Biochemist: What is the starting design, and how does it sit?

The target is a thymidylate kinase from an Acidobacteriaceae bacterium: MTEAARPASPPRGLFISFEGTEGCGKTTQMRLLVDGLRRCGFAVTSNQEPGATSIGRQIRRLLLDPAHQEMSAMTELLLMFASRAQAASEIILPALARGDVVVSDRFTDSTLAYQGAGRGLGFDTVLKAHRIAVGSLYPHLTLCIAVDVETGLNRAHHRNQTTHLPVTETRLDQQSLEFHLRVSAGYQKIAQLEPSRFRMVNGEGDIVSVGERVWAEVNPLLCKTYDTQNTNR

The starting minibinder, 76 residues long: SQKARMAEIFFRLLRFQAEMRKLKGMSREDRKKKAKNIIKRLREEFSDVDLSGFDFSALYDGPELDPDEFLSLLAR

Structure prediction before any mutation:
Amino acid sequence: MTEAARPASPPRGLFISFEGTEGCGKTTQMRLLVDGLRRCGFAVTSNQEPGATSIGRQIRRLLLDPAHQEMSAMTELLLMFASRAQAASEIILPALARGDVVVSDRFTDSTLAYQGAGRGLGFDTVLKAHRIAVGSLYPHLTLCIAVDVETGLNRAHHRNQTTHLPVTETRLDQQSLEFHLRVSAGYQKIAQLEPSRFRMVNGEGDIVSVGERVWAEVNPLLCKTYDTQNTNR
Amino acid sequence: SQKARMAEIFFRLLRFQAEMRKLKGMSREDRKKKAKNIIKRLREEFSDVDLSGFDFSALYDGPELDPDEFLSLLAR
């Protein structure tokens, strides 16, 4: 055991991300996990992609405004990673270095699914941009909340009508069913390529049932990360 | 760690909390019968936890299971 770790020592914190197609219940599950961990004394830093930082919020407006239908797929990709690079530098990496649990609402797996599969840019292109923007930064665990694509779209449409969300942030929700089916297939491909890190979680059922499935994935990794560090003594 | 154990217990409680919430609107007799069953299963689920400080009788009169009160028993 060495106390004088070189600069390449792994970060002390745990990086978790939530993924899923629109209307999957991801935000509700993320809130449930974050609130529970905080109640129990964990330091938890939340992140949201795109738009977690002041710079990222401006980028988010460009990305999500339905008035920007002329945006090319490559522009969309690069703007996602511009926001992500800022969030990694400003939020994620410092929080991991402090030992926080970082919980991100989407990360590069979203870009693989939406831009790689949905827009047809391919995973290789997305991964090259990832390495440029954020190096080797990946979640230790990604929870992809899986629901039927049409059911999720209907939930997203209803939410936009009843919550008075800015109509300026609906451009991706407005894409065709075929686009969203390609996104779903993209997530399945990630699960095949990285089954230990990227976990499909059945999103059907009530909030508590889905939350129990999420917790079953998080609990072992949380214990592995924080029970062996002896940071509470 | 203590934090990890508290988190495990918090997330295990969610099912029982949801079941207690479903008792809203029932007659007092029906609610009391169902709450007894839920409390029995809760005691079995947490048989490895000292619950002597938790007031189970309050659950018969209301549908709320307060996770913070339950977790406070572990912080002692």

Structural biologist: Every structure and binding effect here is computed, and none is measured. The binder lays its first helix across a largely hydrophobic patch. Its F11 rests on target L32, L33, G36 and W215, with M6, A7, F10, L14 and A18 packing alongside. Near the N-terminus, binder S1 hydrogen-bonds to target D227 and binder K3 to the backbone of target G41. From helix 4, binder D68 forms a salt bridge with target R39.

Biochemist: What does L14→I do in the binder's first helix?

Structural biologist: Predicted affinity decreases sharply. L14 packs against target L32, whereas this candidate has no reliable pose. Isoleucine branches close to the backbone, which may suit both the helix and that contact less well.

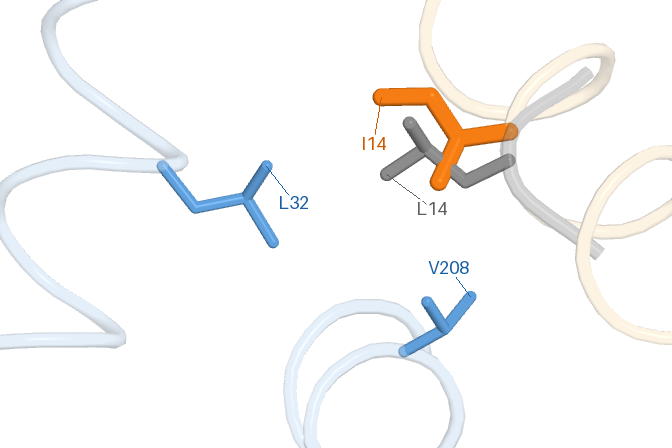
L14→I beside target L32 and V208, with the old side chain gray, the new one orange and target residues blue. Each close-up shows one of several predicted models, with close polar atoms joined by dashes; the description keeps to bonds found in a majority of the models.

Biochemist: And K3→S, at the start of that helix?

Structural biologist: It is strongly disfavored by the calculation. Besides its hydrogen bond, the lysine lies against target G41 and F42. With serine the binder cannot be placed confidently, perhaps because so short a side chain lacks the reach for those contacts.

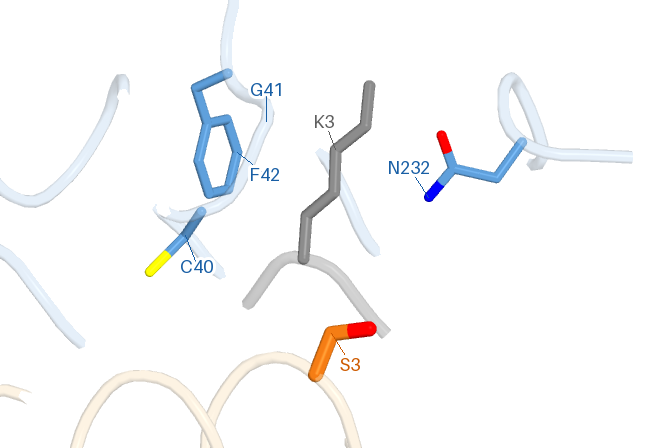
K3→S laid onto the earlier pose, near target C40, G41 and F42.

Biochemist: How does R15→K fare?

Structural biologist: Predicted affinity is lower. R15 only grazes target V208 and E212. Lysine keeps the charge and packs on E212, but binder A18 loses touch with V208. Arginine's extra length may help seat this end of the helix.

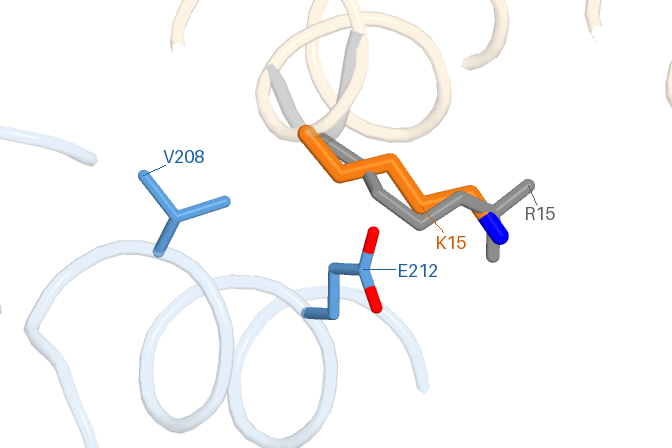
R15→K with target V208 and E212.

Biochemist: What about L14→Y?

Structural biologist: That is predicted to weaken binding. Tyrosine keeps the contact with target L32 and adds V208, while binder A4 meets target C223 and binder R15 pairs with target E212. Those gains don't explain the result, though with isoleucine also disfavored, the site seems to prefer leucine's shape.

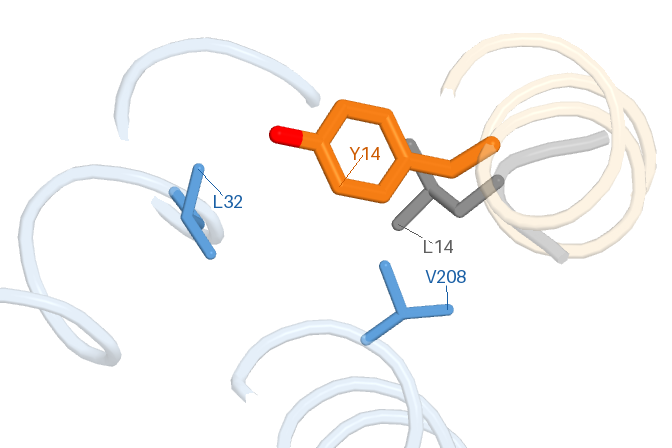
L14→Y with target L32 and V208.

Biochemist: Suppose we combine E8→D + R15→L.

Structural biologist: Predicted affinity falls steeply. Binder E8 ordinarily brushes target W215 and N219, and R15 sits near the acidic E212, but no trustworthy pose emerges for the pair. Removing that positive charge could matter, although this candidate cannot separate the two mutations.

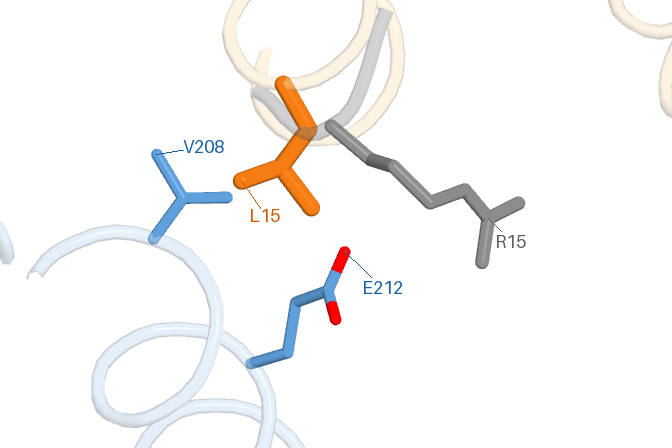
R15→L laid onto the earlier pose, near target V208 and E212.

Biochemist: What happens with A4→V?

Structural biologist: Predicted affinity increases, making this the incumbent. Alanine scarcely reaches target F42, C223 and D227, while valine packs against all of them and L222. Its extra methyl groups probably fill spare room on a mostly nonpolar surface. Farther along, binder R15 gains a hydrogen bond to target S209 and a salt bridge with E212.

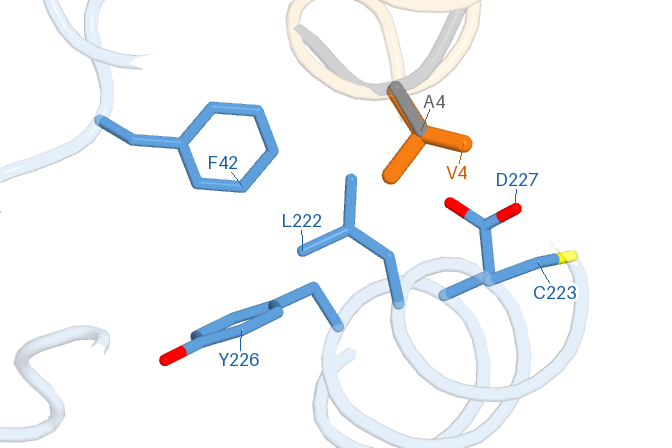
A4→V among target F42, L222, C223, Y226 and D227.

Biochemist: With V4 in place, what does K3→A do?

Structural biologist: It is predicted to diminish binding. Alanine still touches target F42 but gives up G41. Binder V4 also loses target L222, L14 loses L32, and R15 loses its bond to S209. Taken with serine, this suggests that a long side chain here steadies the helix on the target.

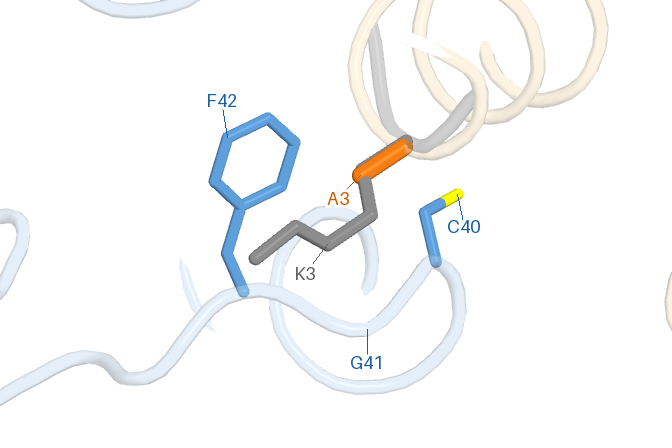
K3→A with target C40, G41 and F42.

Biochemist: And M6→K + I9→V, both in helix 1?

Structural biologist: The pair is favored by the calculation and joins V4 in the incumbent. Lysine packs on target C40 as methionine does, presumably through its hydrocarbon stem, and position 9 has no lasting target contact either way. The pose shifts: binder F10 trades target R39 for W215, and F11 gains E212 and A216, while V4 leaves L222 and A7 leaves W215. Neither mutation can be credited alone.

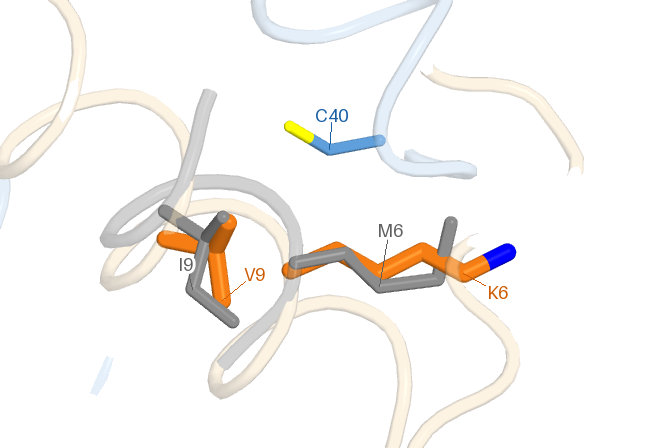
M6→K + I9→V, with target C40.

Biochemist: What about E8→D + K34→Q, the latter in helix 2?

Structural biologist: Predicted affinity is much lower. E8 just skims target N219, whereas aspartate hydrogen-bonds to W215 and N219. Binder position 34 makes no steady contact with either side chain. The binder moves, returning A7 to target W215 and F10 to R39, but undoing the incumbent's F10 contact with W215 and F11 contacts with E212 and A216.

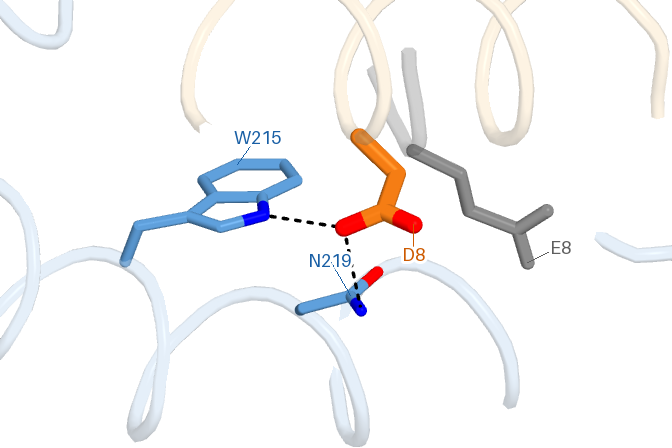
E8→D from the paired mutations, with target W215 and N219.

Biochemist: And E8→D by itself?

Structural biologist: Predicted affinity decreases, though less severely, so K34→Q probably adds a cost that contacts don't explain. D8 makes the same hydrogen bonds and packs on target W215, with a similar shift in pose. The shorter acid may form its bonds at the expense of the helix's overall fit, and aspartate is also a poorer helix former.

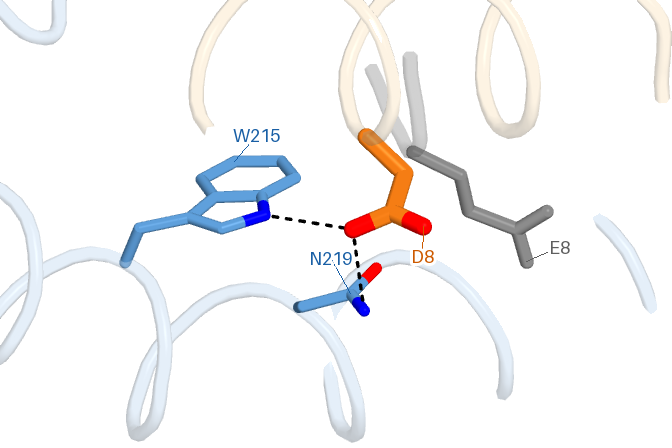
E8→D with target W215 and N219.

Biochemist: How does Q17→K compare with the incumbent?

Structural biologist: The calculation disfavors it. Glutamine packs on target V208, while lysine finds no stable partner. The pose shifts, and binder F10 again swaps target W215 for R39. A neutral side chain may lie more comfortably against the valine than a charged one.

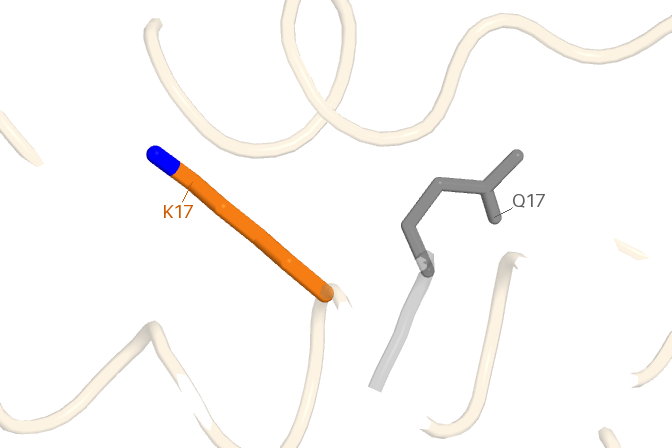
Q17→K, with the old binder laid onto the new pose and no target residue close enough to draw.

Biochemist: What does A75→K do in the C-terminal loop?

Structural biologist: It is predicted to strengthen binding, and the incumbent takes it on. Alanine packs on target R39, but lysine has no persistent target contact. Binder A7 regains target W215 and F11 picks up L33 and G36, while F10 leaves W215 and F11 leaves E212 and A216. Any benefit looks indirect. Since some of these changes also appear in disfavored candidates, they don't settle the cause.

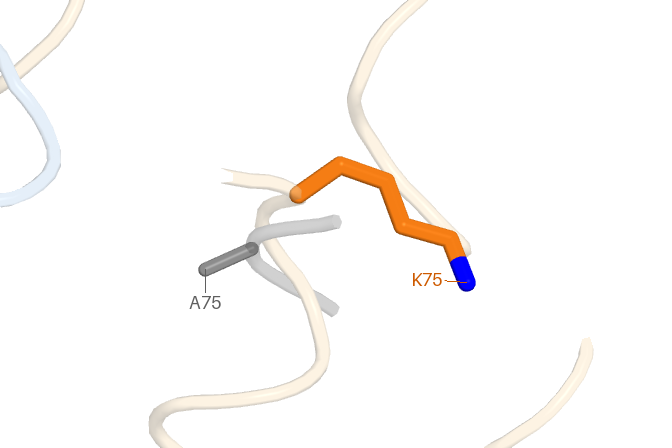
A75→K, with the old binder laid onto the new pose and no target residue close enough to draw.

Biochemist: How does E8→D behave alongside K75?

Structural biologist: Predicted affinity is again lower. Glutamate's light touch on target W215, N219 and C223 becomes hydrogen bonding to W215 and N219. As the pose shifts, binder S1 bonds to target D227 and binder D68 pairs with target R39, but V4 loses Y226 and L14 loses V208 and G211. The new polar contacts apparently don't repay the lost packing.

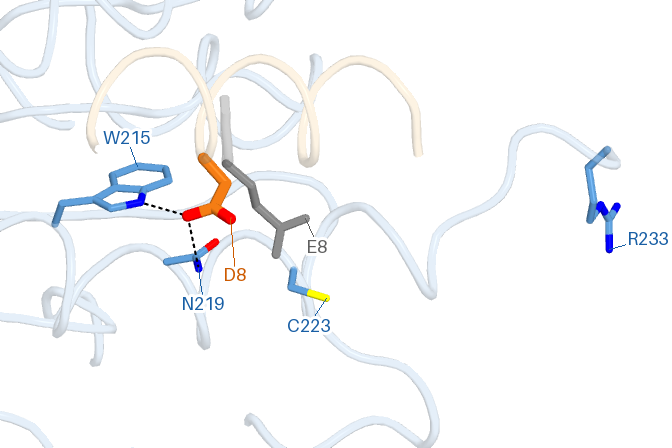
E8→D near target W215, N219 and C223.

Biochemist: And R15→Q?

Structural biologist: That is predicted to weaken binding greatly. Arginine lies against target E212, whereas glutamine rests on V208. The binder shifts, with V4 coming off target F42 and Y226, and F11 off L37. A positive charge near E212 seems useful, and the lysine result suggests that arginine supplies it best.

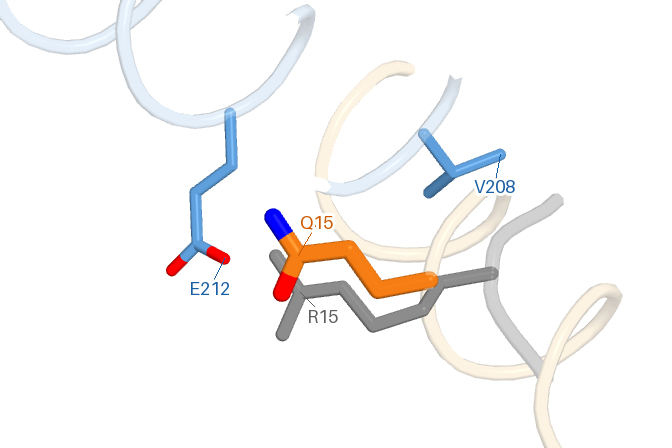
R15→Q with target V208 and E212.

Biochemist: What about K3→A + E8→D?

Structural biologist: Predicted affinity drops a long way. Position 3 still touches target F42, and D8 makes its usual bonds to W215 and N219. Binder V4 loses target Y226 and L14 loses V208 and G211, as with E8→D alone. The penalty is larger here, suggesting that shortening K3 adds to it, though its own contacts don't show how.

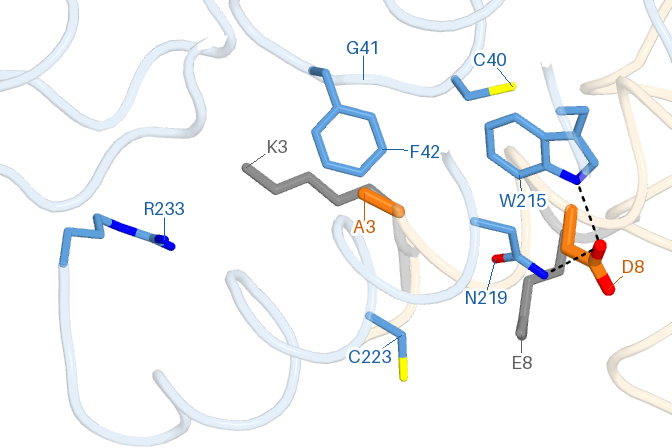
K3→A + E8→D near target C40, G41, F42, W215 and N219.

Biochemist: And L74→V, in the C-terminal loop?

Structural biologist: It is predicted to diminish binding. Both residues pack on target R39 and hydrogen-bond to it through their backbone, but only leucine also reaches C40. Valine is probably too short to cover both.

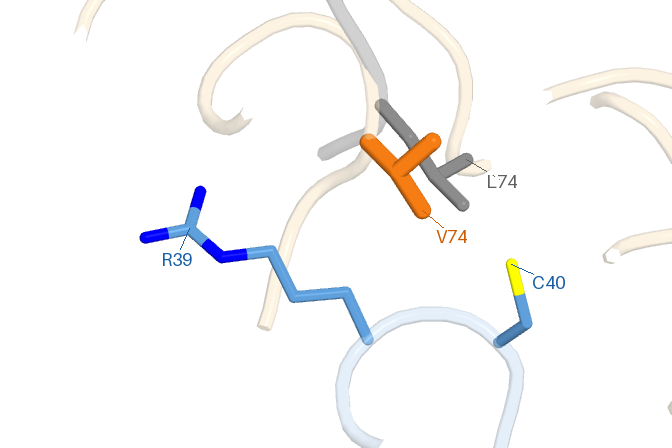
L74→V with target R39 and C40.

Biochemist: Which design comes out best overall?

Structural biologist: The one carrying A4→V + M6→K + I9→V + A75→K. Its predicted affinity is far higher than the start's, and its modelled interface is confident.

Its sequence is: SQKVRKAEVFFRLLRFQAEMRKLKGMSREDRKKKAKNIIKRLREEFSDVDLSGFDFSALYDGPELDPDEFLSLLKR

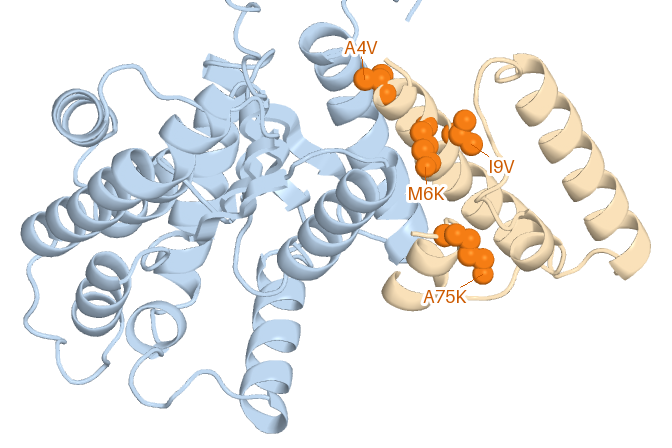
The final complex, with the target pale blue, the binder pale orange and side chains that differ from the start as orange spheres.

Biochemist: So what does this target want from a binder?

Structural biologist: The predictions favor a helix with a closely fitted nonpolar face. Binder V4 fills the space by target F42, C223 and Y226, and the small A7 sits on C40 and W215. Aromatic F10 and F11 together cover target L33, G36, L37, C40 and W215, while L14 spans L32 to V208. Along the edges, the calculation prefers a long lysine at 3, arginine at 15 beside target E212, and neutral glutamine at 17 against V208. It also favors lysine at 75, and K6 with V9 as a pair, for less clear reasons.

Binder L74 adds packing on target R39 and C40. In the final model, binder F70 and L71 lie on target L32, and salt bridges join binder R21 to target D206 and binder D68 to target R31, though no mutation tests these.

The predictions argue against shortening 3 or 74, isoleucine or tyrosine at 14, lysine at 17 and the replacements tried for R15. They also disfavor aspartate at 8 despite its new hydrogen bonds, which suggests that keeping the nonpolar face seated matters more here than adding polar contacts.